# Side-chain requirements for a minibinder against a Planctomycetota protein-tyrosine-phosphatase

The target was a protein-tyrosine-phosphatase from Planctomycetota, or possibly one domain of it. Its site spanned helices, strands and loops, combining charged side chains with exposed hydrophobic ones.

Target sequence: MRTVLFVCTGNTCRSPLAEAIAREWSRQQGLREQLFFASAGTHASSGSPIAEETVVALQNFGIEHSGTSKPLTAEMIRKADHVICMTPGHAEEARHLVENDPDASAKIVLLNPDEPIDDPIGMGQKAYDALAKKFRTLIPQRMKELLSHEDRSRVGSSG

Starting binder sequence: MSLAELRREYRETYLKDDSVADELHEVRVEHEQKKKSQGKPTPEEERAFKKEARRLKREMRKLEKRLRELKEEIARQ

Predicted starting complex, target first:
Amino acid sequence: MRTVLFVCTGNTCRSPLAEAIAREWSRQQGLREQLFFASAGTHASSGSPIAEETVVALQNFGIEHSGTSKPLTAEMIRKADHVICMTPGHAEEARHLVENDPDASAKIVLLNPDEPIDDPIGMGQKAYDALAKKFRTLIPQRMKELLSHEDRSRVGSSG
Amino acid sequence: MSLAELRREYRETYLKDDSVADELHEVRVEHEQKKKSQGKPTPEEERAFKKEARRLKREMRKLEKRLRELKEEIARQ
Repeated sequence: MRTVLFVCTGNTCRSPLAEAIAREWSRQQGLREQLFFASAGTHASSGSPIAEETVVALQNFGIEHSGTSKPLTAEMIRKADHVICMTPGHAEEARHLVENDPDASAKIVLLNPDEPIDDPIGMGQKAYDALAKKFRTLIPQRMKELLSHEDRSRVGSSG
Repeated sequence: MSLAELRREYRETYLKDDSVADELHEVRVEHEQKKKSQGKPTPEEERAFKKEARRLKREMRKLEKRLRELKEEIARQ
């Protein structure tokens, strides 16, 4: 059983969206017994509901999710096998929590190393829907890289 | 059942499946923490852990089957 922790700021939009999409992907892959997904926020209150726009965006793909926000803790980082952050700022905050723990710090990576995941708050339902569509591509690719495959350069061979 | 009732049952079943998966995770975390603090589990401890994990996995499979049935029925609406 591997634990994967998604991290954003408030734990009501980006990281719950990623968590729910990853969980559904693992169900479809027959990996539910091998993978556990959670999410937390670098500046989250405990107990805030996830955004309605997140729920609606997920439902467009037949995914349901409920839960409440959780503040990120050093214990969560140490217990996780992978800590997947939405932005470099989130990764820096996570590393600060486990300062002087190189094993814990080594688990902290970005969802998209090439581009930060923008905050959809205040941008309307279309921004949440677009983010969900993006995550349905990014998350399976990132999970494969972290679990077994490390070769990211196979695309674009005809050039 | 109406489409609204089907979607409500789908959501409830989906969220119940996630809740059972959370419980399985907690059972596994507790087992690993005991190994770190107490060393290798006794045969009795290992059997109890496997029995509980197996029960929860069976429940998840039943819920996943129901989710597939509900998804098909919703698609027929």

The 77-residue minibinder engaged this site with two helices. The first extended from the target's G62–S66 loop, past its arginines R23, R27 and R32, to F36 and M1, while the second met target R27, R32 and E33. All structures and effects on binding described here were computed, not measured in a laboratory.

## 1. R11Q+Y14D

In the starting design, binder R11 formed a salt bridge with target E64. Binder Y14 hydrogen-bonded to target E24 and R27 and lay against R27, I63 and E64. The candidate replacing both ranked far worse.

Q11 hydrogen-bonded to target E64 and D14 paired with target R27, but the ring's packing vanished, and binder Y10 and L15 lost loop contacts. Removing the ring probably loosened this region, although the substitutions were not separated.

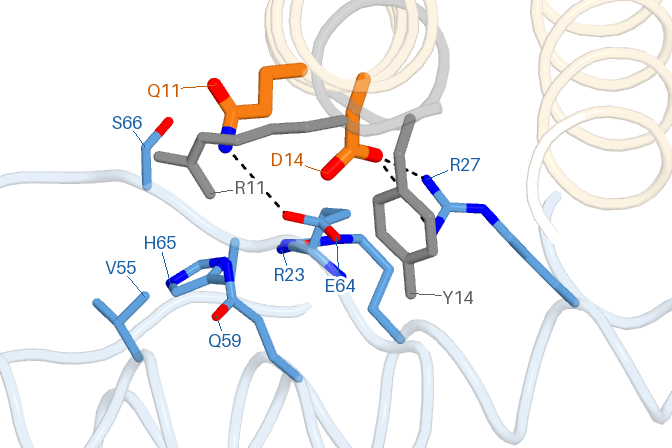
R11Q+Y14D near target R27 and E64, with old side chains in gray, new ones in orange and target residues in blue. The close-ups each come from a single predicted structure, whose polar contacts are dashed; the text goes by what most predictions agree on, which may be fewer bonds.

## 2. R11K

Lysine replaced the binder arginine that paired with target E64, leaving predicted binding essentially unchanged. K11 still touched that glutamate without forming the salt bridge, suggesting that the bridge was dispensable. The starting design was retained.

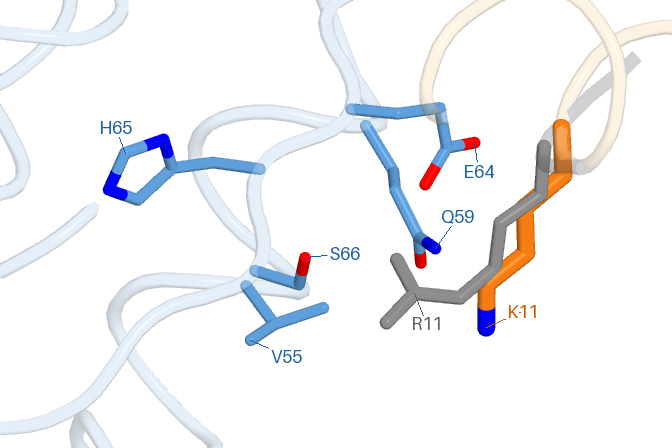
R11K beside target Q59, E64 and H65.

## 3. L15R

Binder L15, which rested on target E64, H65 and S66, became arginine. This was predicted to weaken binding. R15 formed a salt bridge with target E64, but binder R11 lost its own, so leucine's packing was apparently sacrificed merely to relocate a charge pair.

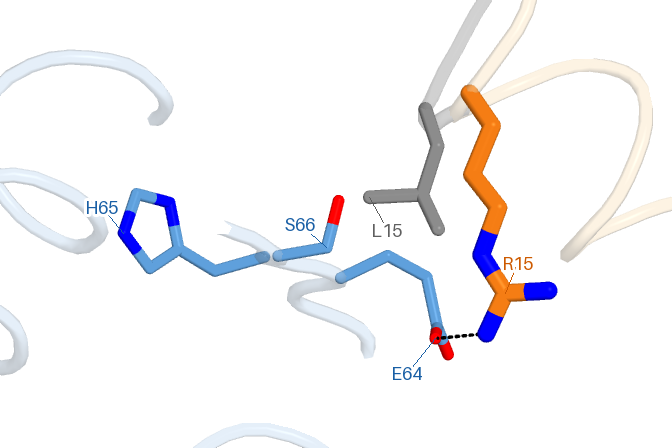
L15R with target E64, H65 and S66.

## 4. Y14R+L67I

Arginine replaced binder Y14, between target R27 and the loop, and isoleucine replaced binder L67, which only grazed R27. The pair was predicted to destabilize the complex severely, and the binder could not be placed reliably. A positive charge beside target R27 was a plausible cause, though there were no dependable contacts to inspect.

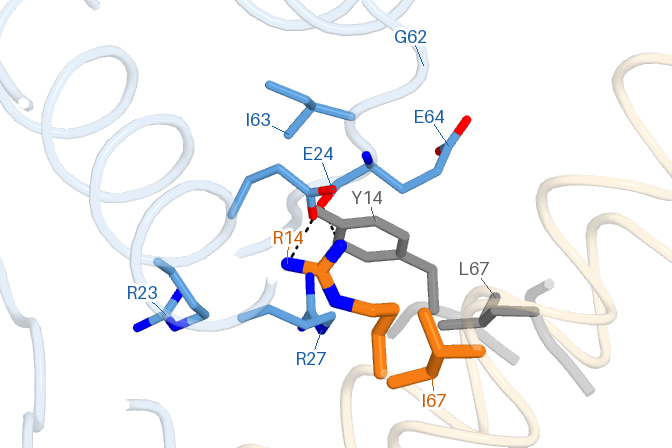
Y14R+L67I with target E24, R27, I63 and E64.

## 5. D22K+L67I

Binder D22, in marginal contact with target R23 and F36, became lysine, alongside L67I at the edge of target R27. This candidate ranked better and became the best design so far.

K22 settled against target F36, while I67 remained peripheral. Binder R61 lost its salt bridge to target E33, and binder E64 its packing against target R27. Lysine's long aliphatic stem may suit an aromatic surface better than a short carboxylate does, but neither substitution was tested alone.

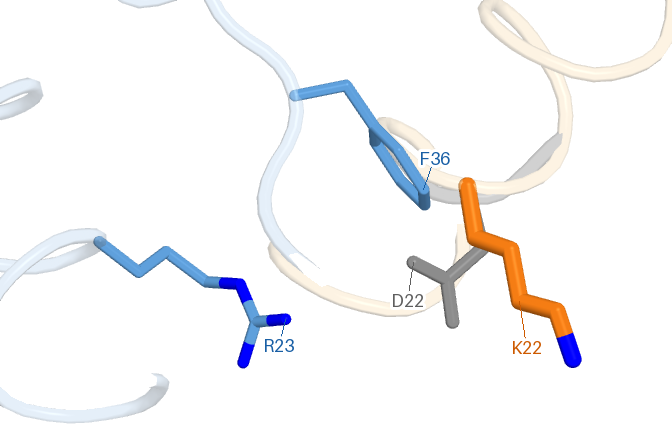
D22K near target R23 and F36.

## 6. Y10L+K22N

Binder Y10 had hydrogen-bonded to the target's G62 backbone and touched G62 and E64, while binder K22 lay on target F36. Substituting both was expected to reduce affinity.

L10 retained only the contact with target E64, and N22 still reached F36. Binder L15 also lost some loop packing, and binder D18 its salt bridge to target R27. The missing tyrosine hydroxyl could account for the decline, as could the shorter, polar asparagine.

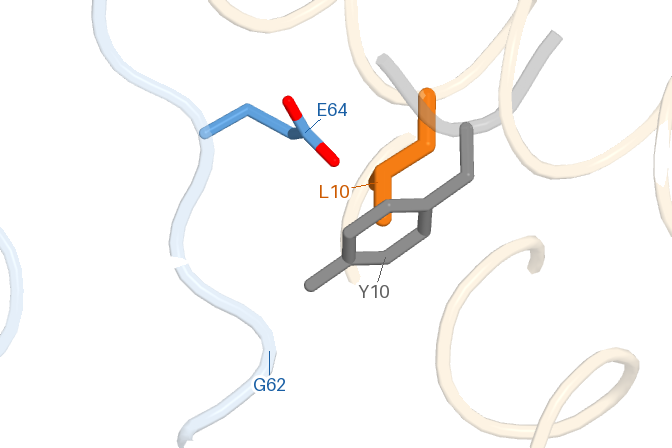
Y10L beside target G62 and E64.

## 7. R28Y

Tyrosine replaced binder R28, which had touched target M1 and hydrogen-bonded to the target's E33 backbone. The substitution was predicted to strengthen binding and was carried forward.

Y28 kept the M1 contact without the hydrogen bond, and binder L24 joined it there. The salt bridge to target E33 passed from binder K57 to R61. An aromatic ring and a leucine probably gave the methionine a better hydrophobic setting.

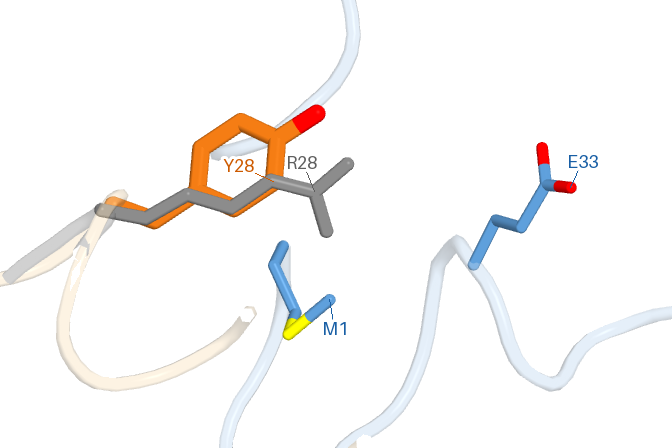
R28Y with target M1 and E33.

## 8. A21G+K34L

Binder A21, which only brushed target R32 and F36, became glycine, and binder K34, which had no persistent target contact, became leucine. Together they were predicted to stabilize the complex, giving a new best design so far.

Neither position gained contacts. Elsewhere, binder E64 acquired a salt bridge to target R27, while binder D18 lost one to target R32. This exchange did not clearly explain the gain or identify the substitution responsible.

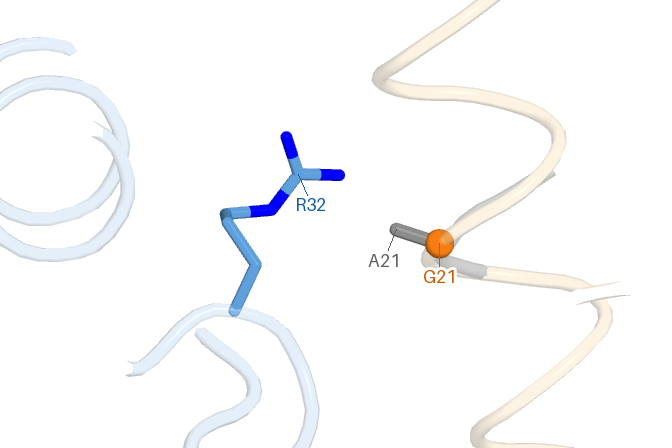
A21G near target R32.

## 9. Y14Q+K57Q

Glutamine replaced both binder Y14, the hydrogen-bond partner of target E24 and R27, and binder K57, which leaned on target E33. The candidate ranked worse than the best design so far.

Q14 hydrogen-bonded to the target backbone at G62 and E64 but no longer engaged E24, R27 or I63. Because Q57 preserved its contact, position 14 was the likelier cause.

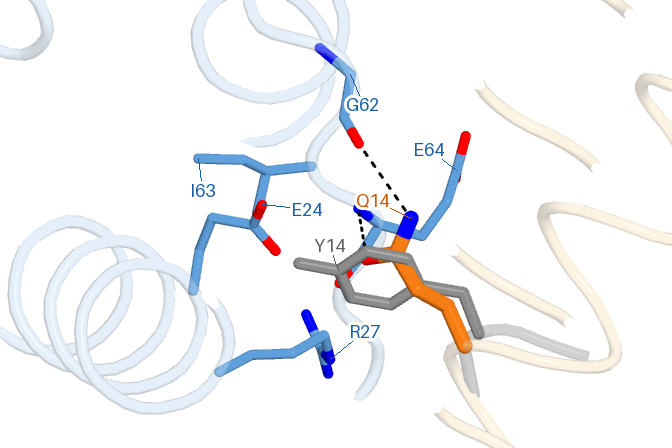
Y14Q among target E24, R27, G62, I63 and E64.

## 10. R11K

Binder R11, still paired with target E64, was changed to lysine in the updated design. The ranking hardly moved, and arginine stayed. As before, packing survived without the salt bridge, and binder Y14 gained packing against target E24, perhaps compensating.

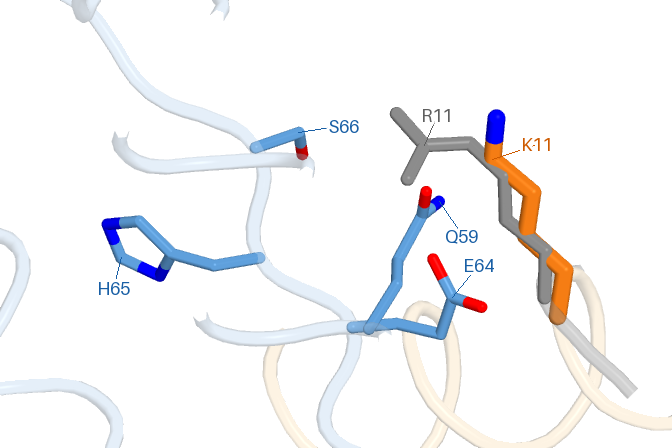
R11K with target E64, H65 and S66.

## 11. Y14H

Histidine took the place of binder Y14, which linked target E24 and R27 to the loop. This single substitution was expected to reduce affinity sharply.

H14 preserved the packing and the R27 hydrogen bond and added a bond to the target's E64 backbone. However, it did not reach target E24, and binder D18 lost its salt bridge to target R23. A ring alone thus seemed insufficient without tyrosine's length and hydroxyl.

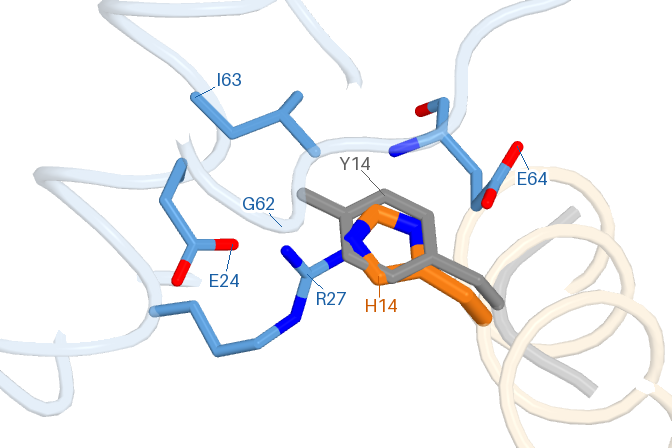
Y14H among target E24, R27, I63 and E64.

## 12. E64D

Binder E64, which formed salt bridges with target R27 and R32, was shortened to aspartate. Predicted binding was about the same, and glutamate was kept. D64 held only R27, suggesting that a carboxylate near these arginines sufficed without bridging both.

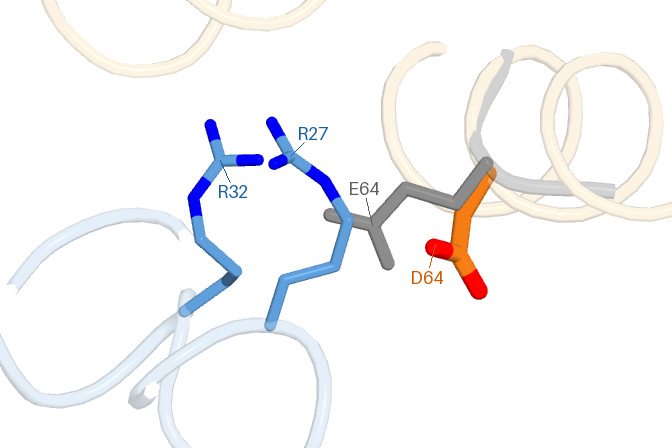
Binder E64D beside target R27 and R32.

## 13. R54E

This candidate reversed the charge of binder R54, which had no lasting contact with the target. It ranked about level with the best design so far and was not adopted. E54 likewise found no partner, consistent with a position outside the interface.

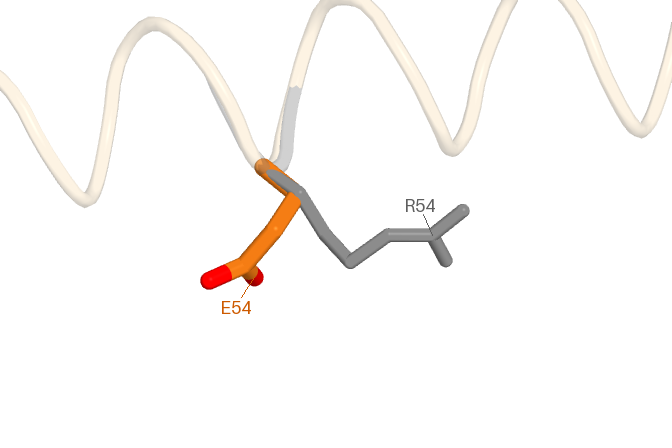
R54E, with no target residue close enough to be drawn.

## 14. E64Q

Binder E64, paired with target R27 and R32, became the similarly sized but neutral glutamine. Binding was predicted to weaken greatly. Q64 still touched both arginines but formed no salt bridges. Given the tolerance of aspartate, charge appeared to matter more here than length.

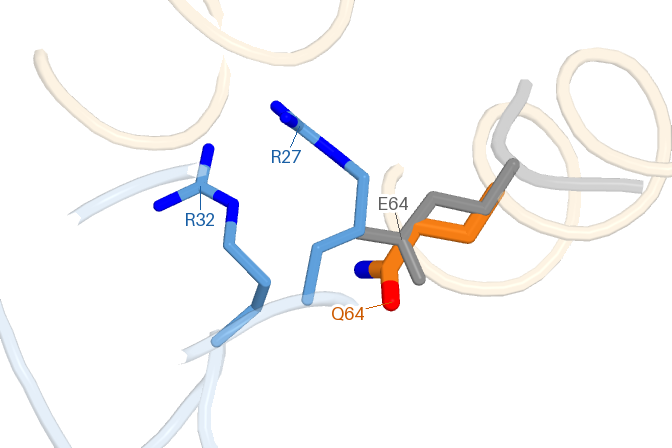
Binder E64Q beside target R27 and R32.

## 15. Y28W+M60D

Binder Y28, lying on target M1, became tryptophan, and binder M60, lying along target R32, became aspartate. The combination was predicted to destabilize the complex.

W28 still met M1 and D60 formed a salt bridge with R32, but binder E64 lost its bridge to target R27. The added acid may have disturbed the existing charge pairing, or the larger ring may have fitted less well.

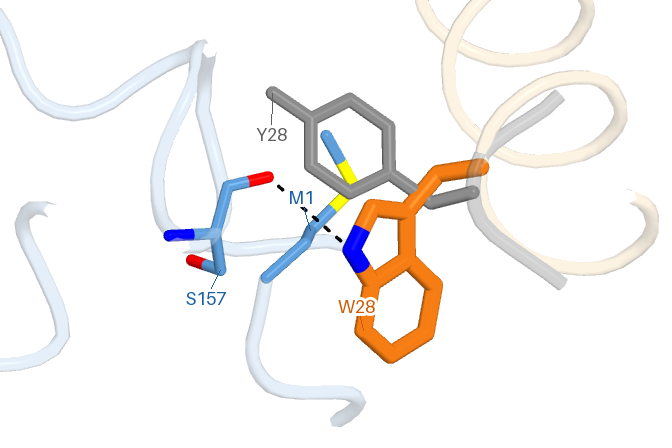
Y28W with target M1 and S157.

## 16. Y14F+E64H

These substitutions removed the hydroxyl of binder Y14, bonded to target E24 and R27, and the carboxylate of binder E64, paired with target R27 and R32. The candidate ranked far worse, and no trustworthy binding geometry emerged. Losing both polar partners of R27 was a likely cause, although the cost of phenylalanine alone remained unknown.

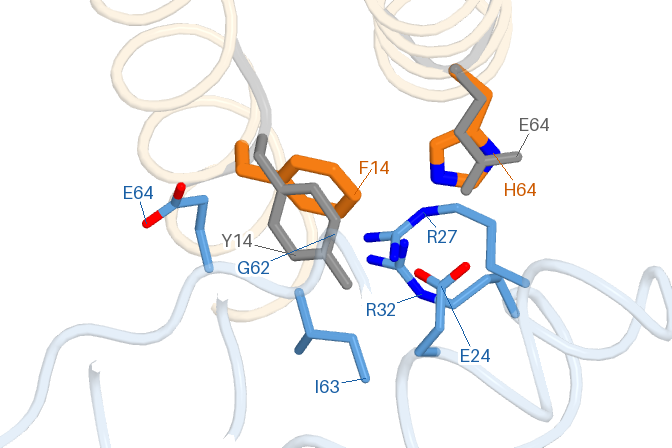
Y14F+E64H laid onto the earlier design's pose, with target E24, R27 and R32.

## What the target asks of a binder

The best design overall was candidate 8, which carried A21G+D22K+R28Y+K34L+L67I. It ranked far better than the start and had a confidently predicted interface.

Final binder sequence: MSLAELRREYRETYLKDDSVGKELHEVYVEHEQLKKSQGKPTPEEERAFKKEARRLKREMRKLEKRIRELKEEIARQ

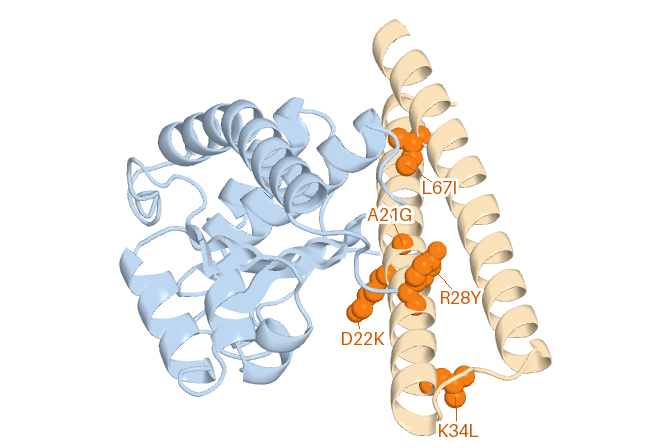
The final complex, with the target in pale blue, the binder in pale orange and side chains differing from the start as orange spheres.

The predictions most clearly favored tyrosine at binder position 14, reaching target E24 and R27 while packing against the loop, and an acid at binder position 64, facing target R27 and R32. Binder D17 and D18 also paired with the target's arginines but were never varied. Along the loop, the favored binder kept Y10 and the nonpolar L15, with either arginine or lysine at position 11.

At the hydrophobic end, the predictions preferred binder Y28 to arginine against target M1. Binder K22, against target F36, was favored only together with I67, as was G21 with L34. The computed outcomes argued against replacing binder Y14, neutralizing binder position 64, or trading nonpolar packing for a new salt bridge, as at position 15 and possibly 60.